# Reshaping a nanobody against a DUF503 protein

The surface this nanobody covers spans helices, loops and the edge of a strand on a DUF503 domain-containing protein from a Clostridiales bacterium. No binding has been measured: every structure and outcome here is a computed prediction.

Target: MMHLLVVTASLRAPWCTSLKDKRSVVKPLVQKIRQQFNVSANESGHQDSHTMMEITIAGLSFDTASGDSLNEALYGFIQRNTQAEIIAWDAEYR

Starting nanobody: QVQLVESGGGLVQPGGSLRLSCAASRSLSDFKILGWYRQAPGKERESVASHISDGSTYYADSVKGRFTISRDNAKNTVYLQMNSLKPEDTAVYYCTTKDDETSDVSWGQGTQVTVSS

Backbone model:
């Protein structure tokens, strides 16, 4: 049975002093997530914040074991591919 | 795509000083953001200091006035001068770069700093 993994990641880039600075952090990260994984990913919150960003990622998985593997891979990929700090990570199946 | 090698860590008494170095395999002018991050056992990685290509700097509140980030473009090296060290500064310190063109982020292997009496 197919499962839909939904991840909501909250990140903080405290060095950013403008929305332009933050977009330079979040936009390339979202693009890299889309390139690396067969998922949908978008900035989904904190659009008016200089330093905070929220990314929602959705992907199909064959079962919960492969969904858990995708969740772990997404977390590690984000850690390695951004200087932003991960401050919250919510993963659920829908 | 870029190799980053940290050095200068070690054991130091409270109130002491250390200077960390990060040698990059490419020109520092290639990078939008040069940074130092740290991770203490059981904690998430946190930003400590950043040098942005427009000349501005960022410091975490916990290190302001005590730590200074600097760079030597001729040596492709980024420094973190750490003064008035406290036990709370104990962590592995990582150098990081963000490429100005590709936005690729790279991390060094880390260097241990231990502040204890």
């Amino acid at each position: 049975m197919m499962h839909l993994l939904v991840v909501t990641a909250s990140l903080r880039a405290p060095w950013c002093t403008s929305l332009k600075d933050k977009r330079s952090v979040v936009k390339p990260l979202v693009q890299k997530i889309r390139q690396q994984f067969n998922v949908s990913a978008n900035e989904s919150g904190h659009q008016d914040s200089h330093t905070m960003m929220e990314i929602t990622i959705a992907g199909l998985s064959f079962d919960t074991a492969s969904g858990d593997s995708l969740n772990e891979a997404l977390y590690g990929f984000i850690q390695r591919n951004t200087q932003a700090e991960i401050i919250a990570w919510d993963a659920e199946y829908r | 795509q870029v190799q980053l090698v940290e050095s200068g860590g070690g054991l130091v008494q409270p109130g002491g000083s250390l200077r960390l170095s990060c040698a990059a395999s490419r020109s520092l002018s290639d990078f939008k953001i040069l940074g130092w991050y740290r991770q203490a056992p059981g904690k998430e990685r946190e930003s400590v200091a950043s040098h942005i290509s427009d000349g501005s700097t960022y410091y975490a509140d916990s290190v302001k006035g005590r730590f200074t980030i600097s760079r030597d473009n001729a040596k492709n090296t980024v420094y973190l001068q750490m003064n008035s060290l406290k036990p709370e500064d104990t962590a592995v310190y990582y150098c990081t770069t963000k490429d100005d063109e590709t936005s690729d982020v790279s991390w060094g292997q880390g260097t241990q700093v231990t502040v204890s009496s």

Residues are numbered sequentially along each chain, without an antibody numbering scheme. Mutations are always in the binder. Each design is built on the parent sequence, the best so far, and its mutations carry forward only if it improves on that parent.

## 1. Binder positions 33, 96 and 104

Problem: The mutations are isoleucine 33 to leucine in CDR1, with threonine 96 to serine and aspartate 104 to methionine in CDR3. Ile33 rests against target Trp15 and Gln83, Thr96 packs and hydrogen-bonds with Gln83, and Asp104 forms a salt bridge with target Lys32. Is this a predicted upgrade or downgrade?

Solution: A large downgrade, with no reliable pose. Methionine cannot form the salt bridge, a plausible cost, though the other mutations may contribute.

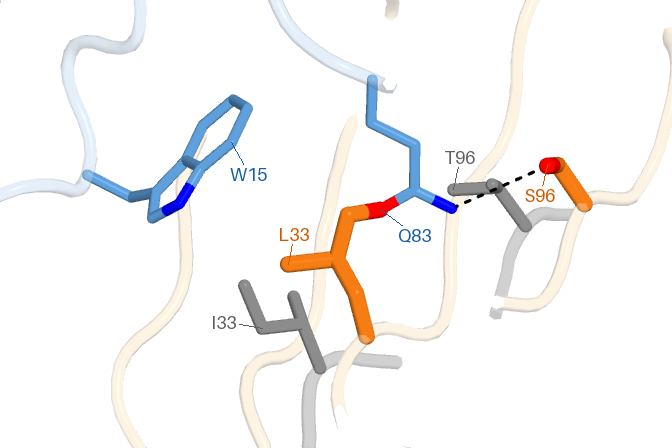
Isoleucine 33 to leucine and threonine 96 to serine near target Trp15 and Gln83, with old side chains gray, new ones orange and target residues blue. Throughout, dashed lines are the polar contacts of just the one model drawn; a bond that most other predictions lack is treated as absent in the text.

## 2. Binder position 98

Problem: Lys98 in CDR3 hydrogen-bonds to the backbone of target Ser24. In what direction, if any, would lysine 98 to glutamine move predicted binding?

Solution: Upward, and this becomes the parent sequence. Gln98 only grazes target Ser24 and Gln83, so its contacts do not explain the gain. A neutral side chain may be easier to accommodate at the interface than a charged one.

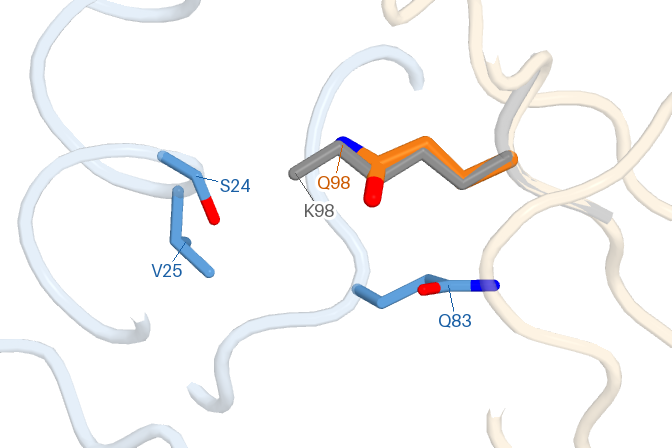
Lysine 98 to glutamine near target Ser24, Val25 and Gln83.

## 3. Binder position 105

Problem: Val105 in CDR3 nestles against target Asn81, Thr82 and Gln83. Assume valine 105 to glutamine is introduced. Is binding predicted to drop?

Solution: Yes, sharply, and the binder cannot be placed with confidence. This lone mutation suggests that the site suits a compact, nonpolar side chain better than a longer, polar one.

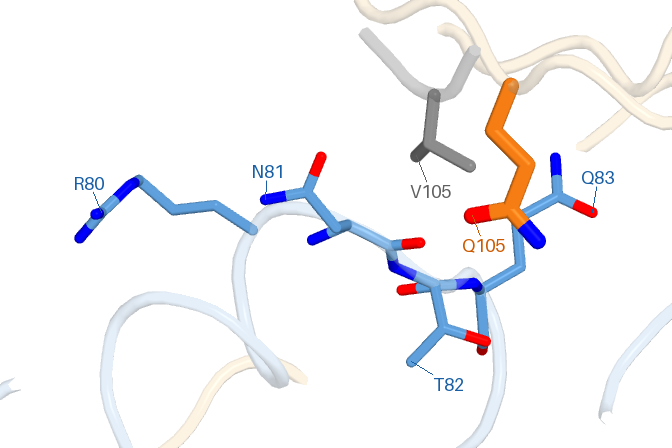
Valine 105 to glutamine near target Arg80, Asn81, Thr82 and Gln83.

## 4. Binder positions 58, 96 and 103

Problem: This design combines tyrosine 58 to phenylalanine in CDR2, threonine 96 to valine and serine 103 to glycine. Tyr58 lies against target Pro14 and Trp15, Thr96 hydrogen-bonds to Gln83, and Ser103 leans on Pro28. Would it bind any differently from the parent sequence?

Solution: Yes, much more weakly, by prediction. Phe58 keeps its packing and Gly103 only brushes the target. Val96 still touches Gln83 but lacks the hydroxyl for the hydrogen bond, a possible cause. Elsewhere, binder Val105 and Trp107 lose some packing, and target Asp21 gains a salt bridge with binder Lys32 but sits near the like-charged binder Asp54.

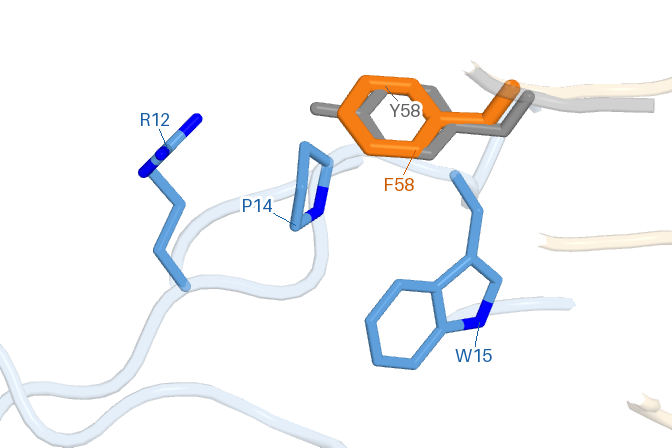
Tyrosine 58 to phenylalanine near target Arg12, Pro14 and Trp15.

## 5. Binder positions 50, 96 and 97

Problem: Binder Ser50 skims target Trp15, Thr96 hydrogen-bonds to Gln83, and Thr97 grazes Gln83. Could serine 50 to arginine, threonine 96 to leucine and threonine 97 to lysine cost the binder some grip?

Solution: Yes, the predicted grip loosens greatly, and no dependable pose emerges. Leucine removes the hydroxyl at 96, while the long, charged replacements may crowd the interface.

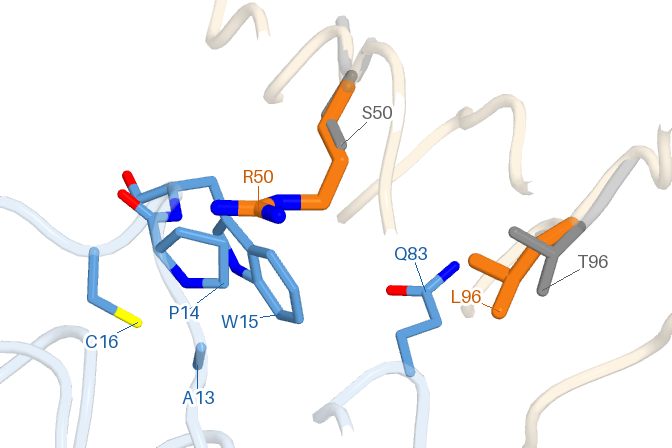
Threonine 96 to leucine and serine 50 to arginine, laid onto the parent's pose near target Trp15 and Gln83.

## 6. Binder position 102

Problem: Thr102 in CDR3 lightly touches target Lys32. How would binding shift with threonine 102 to glutamate?

Solution: It is predicted to weaken. Glu102 makes the same faint contact and no salt bridge, so a nearby opposite charge does not guarantee a pairing. The contacts leave the loss unexplained.

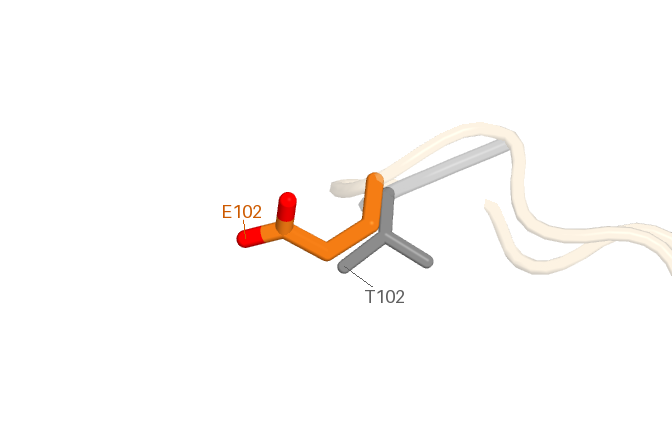
Threonine 102 to glutamate, with no target residue close enough to draw.

## 7. Binder positions 50, 58 and 105

Problem: The mutations are serine 50 to valine, tyrosine 58 to histidine and valine 105 to histidine. Ser50 skims target Trp15, Tyr58 covers Pro14 and Trp15, and Val105 sits against Asn81 through Gln83. Is this an upgrade or a downgrade for binding?

Solution: A large predicted downgrade, without a trustworthy pose. As in design 3, a larger, more polar residue replaces Val105, which may be enough to account for it.

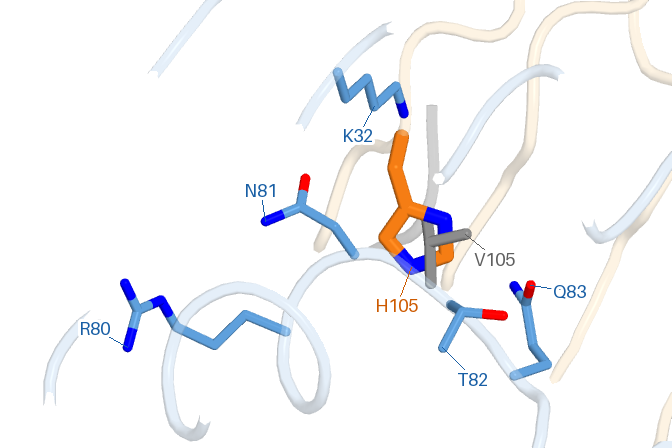
Valine 105 to histidine near target Lys32 and Arg80 through Gln83.

## 8. Binder positions 33, 98 and 100

Problem: Binder Ile33 contacts target Trp15 and Gln83, Gln98 grazes Ser24 and Gln83, and Asp100 has no stable contact. Which way, if any, would isoleucine 33 to valine, glutamine 98 to lysine and aspartate 100 to leucine move predicted binding?

Solution: Downward. The shorter Val33 loses Trp15, though it keeps Gln83 and adds a backbone hydrogen bond to it. Lys98 regains its bond to Ser24, and Leu100 makes no lasting contact. Undoing the gain of design 2 probably contributes.

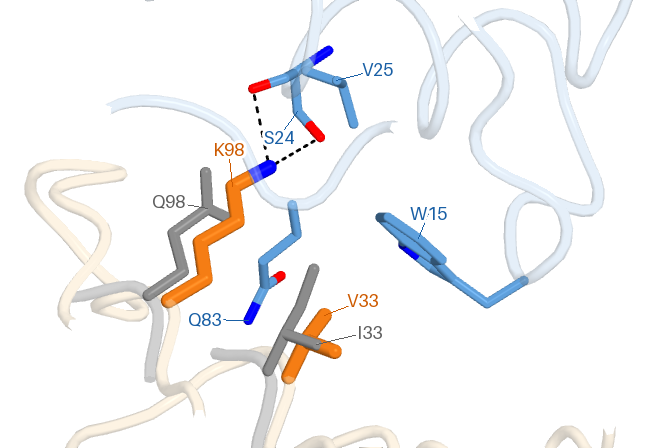
Isoleucine 33 to valine and glutamine 98 to lysine near target Trp15, Ser24 and Gln83.

## 9. Binder positions 32, 52 and 98

Problem: The binder's own Lys32, in CDR1, hydrogen-bonds to target Ser24, while Ile52 brushes Trp15 and Gln98 brushes Ser24 and Gln83. Assume lysine 32 to glutamate, isoleucine 52 to phenylalanine and glutamine 98 to leucine. Is binding predicted to drop?

Solution: Yes, steeply. Phe52 packs against Trp15, but Glu32 loses steady contact and Leu98 only grazes Gln83. An acid at 32 may be unwelcome near target Asp21.

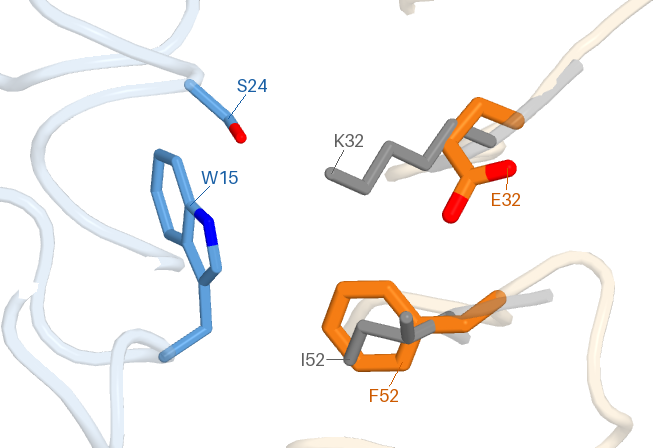
Isoleucine 52 to phenylalanine and lysine 32 to glutamate near target Trp15 and Ser24.

## 10. Binder positions 32, 58 and 105

Problem: Binder Lys32 bonds to target Ser24, Tyr58 covers Pro14 and Trp15, and Val105 meets Asn81 through Gln83. Would lysine 32 to methionine, tyrosine 58 to arginine and valine 105 to proline change predicted binding?

Solution: Yes, it is far weaker, and the pose is uncertain. Arginine removes the aromatic ring and proline constrains the CDR3 backbone; either could be damaging.

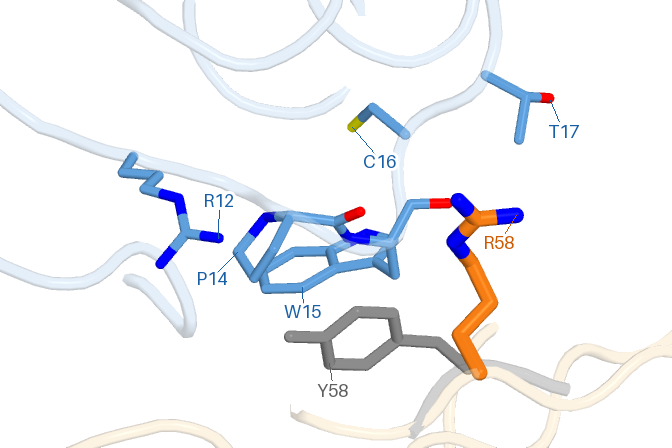
Tyrosine 58 to arginine, laid onto the parent's pose near target Arg12, Pro14 and Trp15.

## 11. Binder positions 33, 52 and 103

Problem: Binder Ile33 contacts target Trp15 and Gln83, Ile52 brushes Trp15, and Ser103 leans on Pro28. Could isoleucine 33 to phenylalanine, isoleucine 52 to methionine and serine 103 to glutamine cost some grip?

Solution: No, the predicted grip stays about as before, so the parent sequence stands. Phe33 and Gln103 keep the old packing, Met52 settles against Trp15, and the backbone of binder Thr97 gains a hydrogen bond to Gln83. These positions seem to accept larger side chains.

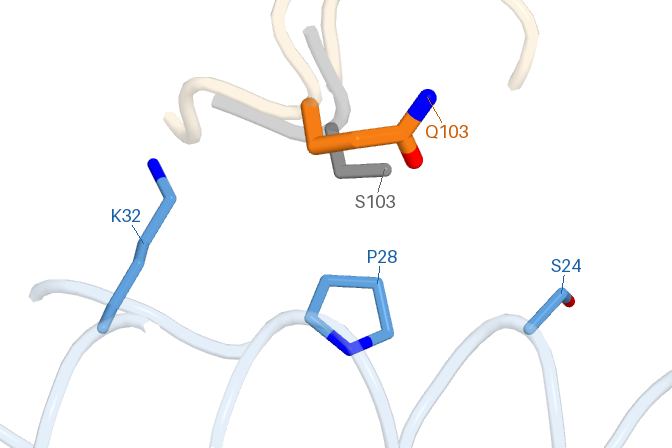
Serine 103 to glutamine near target Ser24, Pro28 and Lys32.

## 12. Binder positions 58, 98 and 105

Problem: Binder Tyr58 covers target Pro14 and Trp15, Gln98 grazes Ser24 and Gln83, and Val105 meets Asn81 through Gln83. How would binding shift with tyrosine 58 to leucine, glutamine 98 to asparagine and valine 105 to asparagine?

Solution: It is predicted to weaken greatly, leaving no credible pose. A polar amide at 105 is again a suspect, alongside the lost ring at 58.

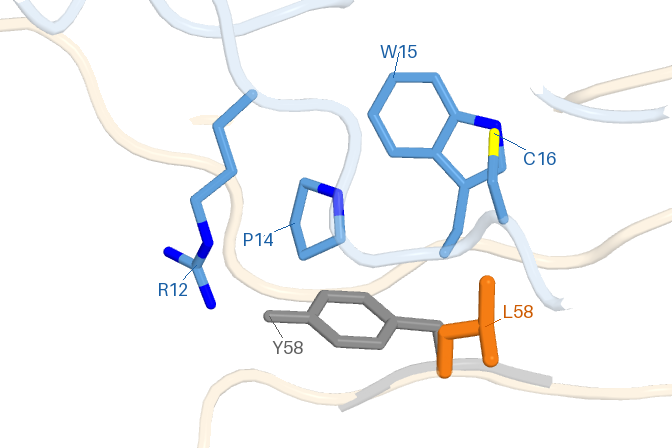
Tyrosine 58 to leucine, laid onto the parent's pose near target Pro14 and Trp15.

## 13. Binder positions 52, 103 and 104

Problem: The mutations are isoleucine 52 to tryptophan, serine 103 to isoleucine and aspartate 104 to tyrosine. Ile52 brushes target Trp15, Ser103 leans on Pro28, and Asp104 pairs with target Lys32. Is this a predicted upgrade or downgrade?

Solution: A severe downgrade, with the binder's placement unresolved. As in design 1, the charge at 104 is gone, though the added bulk could also matter.

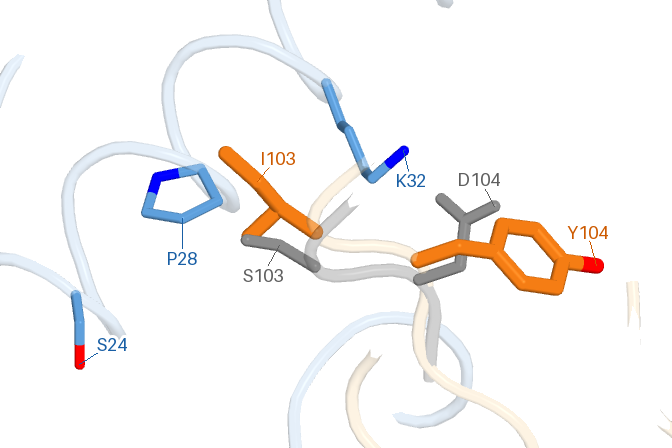
Serine 103 to isoleucine and aspartate 104 to tyrosine near target Ser24, Pro28 and Lys32.

## 14. Binder positions 50, 52 and 58

Problem: In CDR2, Ser50 and Ile52 skim target Trp15, while Tyr58 covers Pro14 and Trp15. In what direction, if any, would serine 50 to alanine, isoleucine 52 to methionine and tyrosine 58 to phenylalanine move predicted binding?

Solution: It stays roughly put, and the parent sequence remains. Ala50 loses contact, Met52 packs against Trp15, and Phe58 preserves the ring's contacts. The tyrosine hydroxyl appears dispensable, which points to the other mutations in design 4.

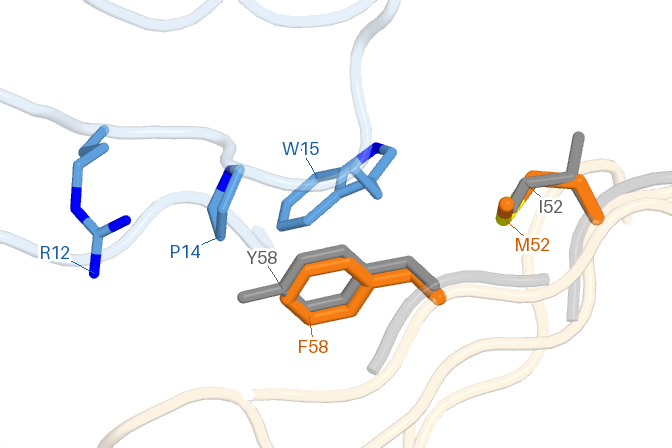
Tyrosine 58 to phenylalanine and isoleucine 52 to methionine near target Arg12, Pro14 and Trp15.

## 15. Binder positions 96, 103 and 104

Problem: Binder Thr96 bonds to target Gln83, Ser103 leans on Pro28, and Asp104 pairs with target Lys32. Assume threonine 96 to glutamine, serine 103 to glutamine and aspartate 104 to tyrosine. Is binding predicted to drop?

Solution: Yes, heavily, and no convincing pose is found. Since design 11 tolerates Gln103, suspicion falls on 96 and 104.

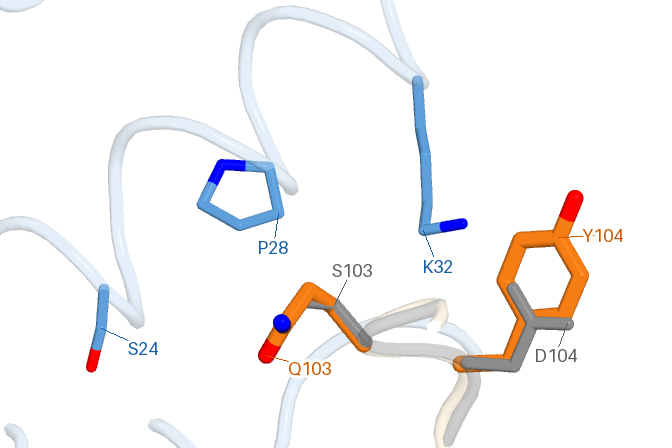
Serine 103 to glutamine and aspartate 104 to tyrosine, laid onto the parent's pose near target Pro28 and Lys32.

## 16. Binder positions 32, 33 and 103

Problem: Binder Lys32 bonds to target Ser24, Ile33 contacts Trp15 and Gln83, and Ser103 leans on Pro28. Would lysine 32 to glutamate, isoleucine 33 to proline and serine 103 to aspartate alter predicted binding?

Solution: Yes, it is weaker. Pro33 and Asp103 keep their packing, and Pro33 adds a backbone hydrogen bond to Gln83. However, Glu32 again disengages and binder Val105 slips off Gln83, possibly outweighing that addition.

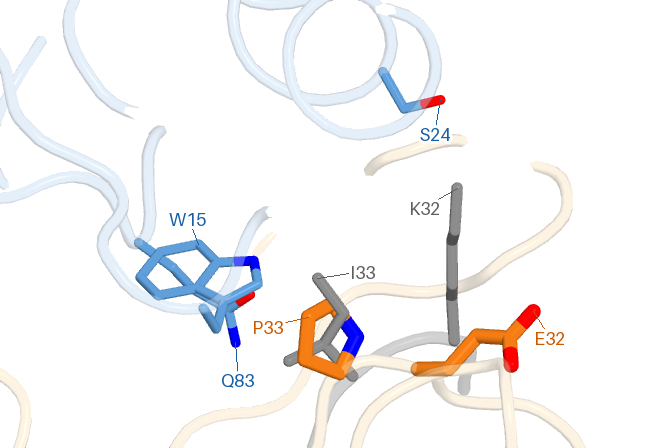
Isoleucine 33 to proline and lysine 32 to glutamate near target Trp15, Ser24 and Gln83.

## 17. Binder position 33

Problem: Binder Ile33 rests against target Trp15 and Gln83. Could isoleucine 33 to glutamine loosen the grip?

Solution: No, the predicted grip is about the same, and the mutation is not kept. Gln33 retains the packing and hydrogen-bonds to both residues. Those bonds may merely repay the cost of taking a polar group out of water.

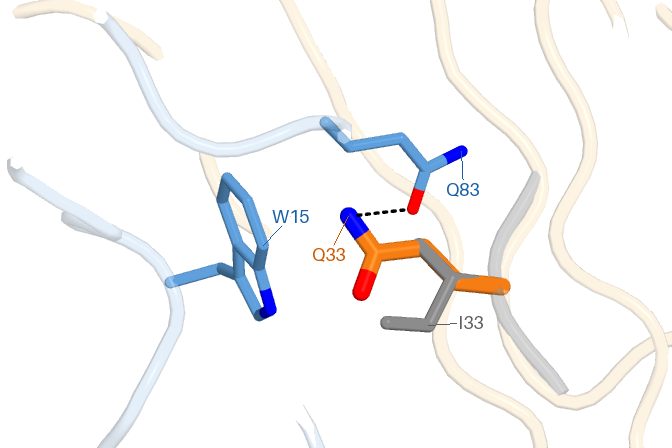
Isoleucine 33 to glutamine near target Trp15 and Gln83.

## 18. Binder positions 32, 33 and 103

Problem: Binder Lys32 bonds to target Ser24, Ile33 contacts Trp15 and Gln83, and Ser103 leans on Pro28. How would binding shift with lysine 32 to tyrosine, isoleucine 33 to arginine and serine 103 to glycine?

Solution: It is predicted to strengthen, making this the parent sequence. Tyr32 packs against Ser24 and hydrogen-bonds to target Asp21. Arg33 keeps the packing and bonds to Gln83, while Gly103 only grazes Pro28 and target Lys32.

Binder Gln98 now bonds to the Ser24 backbone, and the backbone of binder Thr102 to target Lys32, perhaps helped by glycine's flexibility. Framework Glu44 and Ser47 each give up a hydrogen bond, to target Tyr75 and Glu85 respectively. No single mutation can take the credit.

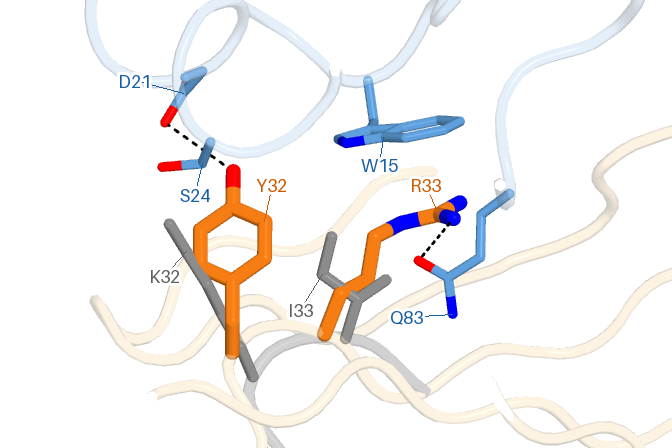
Isoleucine 33 to arginine and lysine 32 to tyrosine near target Trp15, Asp21, Ser24 and Gln83.

## 19. Binder positions 32, 52 and 58

Problem: In this parent, Tyr32 engages target Asp21 and Ser24, Ile52 packs against Trp15, and Tyr58 covers Pro14 and Trp15. Is a design with tyrosine 32 to isoleucine, isoleucine 52 to serine and tyrosine 58 to tryptophan a predicted upgrade or downgrade?

Solution: An upgrade, and all three mutations are kept. Ile32 only brushes Ser24 and Ser52 loses contact, but Trp58 retains the packing and hydrogen-bonds to the Pro14 backbone. Binder Ser47 recovers its bond to Glu85, while Trp107 comes off Gln83. Tryptophan's broad ring and its NH donor plausibly help, though no design isolates them.

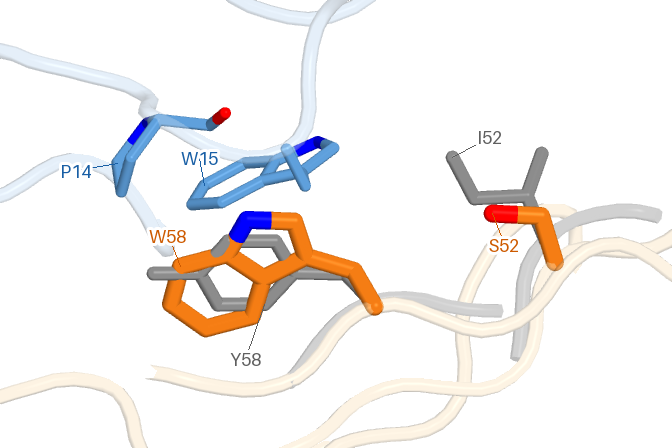
Tyrosine 58 to tryptophan and isoleucine 52 to serine near target Pro14 and Trp15.

## What the predictions favor

Design 19 is the best overall, with a confidently modelled interface and predicted binding far better than the start. It carries Ile32, Arg33, Ser52, Trp58, Gln98 and Gly103.

Final sequence: QVQLVESGGGLVQPGGSLRLSCAASRSLSDFIRLGWYRQAPGKERESVASHSSDGSTWYADSVKGRFTISRDNAKNTVYLQMNSLKPEDTAVYYCTTQDDETGDVSWGQGTQVTVSS

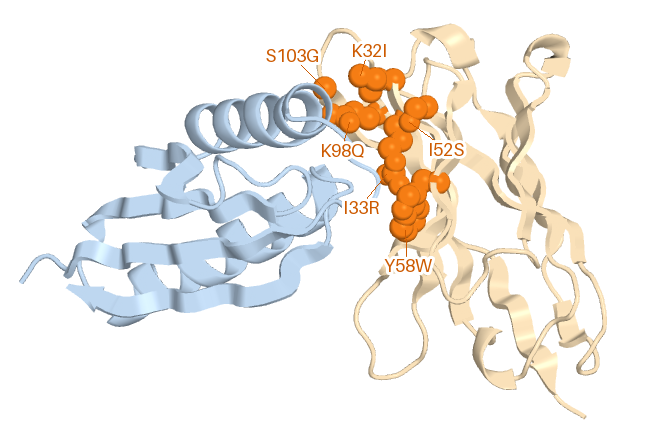
The whole final complex, with the target pale blue, the binder pale orange and side chains that differ from the start as orange spheres.

The predictions favor a binder that surrounds target Gln83, using compact, nonpolar Val105, hydroxyl-bearing Thr96 and a residue at 33 that also reaches target Trp15, arginine in the best design. They favor an aromatic ring at binder 58 over target Pro14 and Trp15, acidic Asp104 facing target Lys32, and glutamine over lysine at 98. Framework Tyr37, Arg45, Ser47 and Trp107, never mutated here, supply hydrogen bonds to target Gln83, Gln79, Glu85 and Arg80 respectively.

Binder positions 33, 52 and 103 appear to tolerate variety. The predictions discourage a larger polar residue at 105 and glutamate at 102. They also discourage glutamate at 32, replacing Thr96 or Asp104, and histidine, arginine or leucine at 58, although that evidence comes only from combined mutations.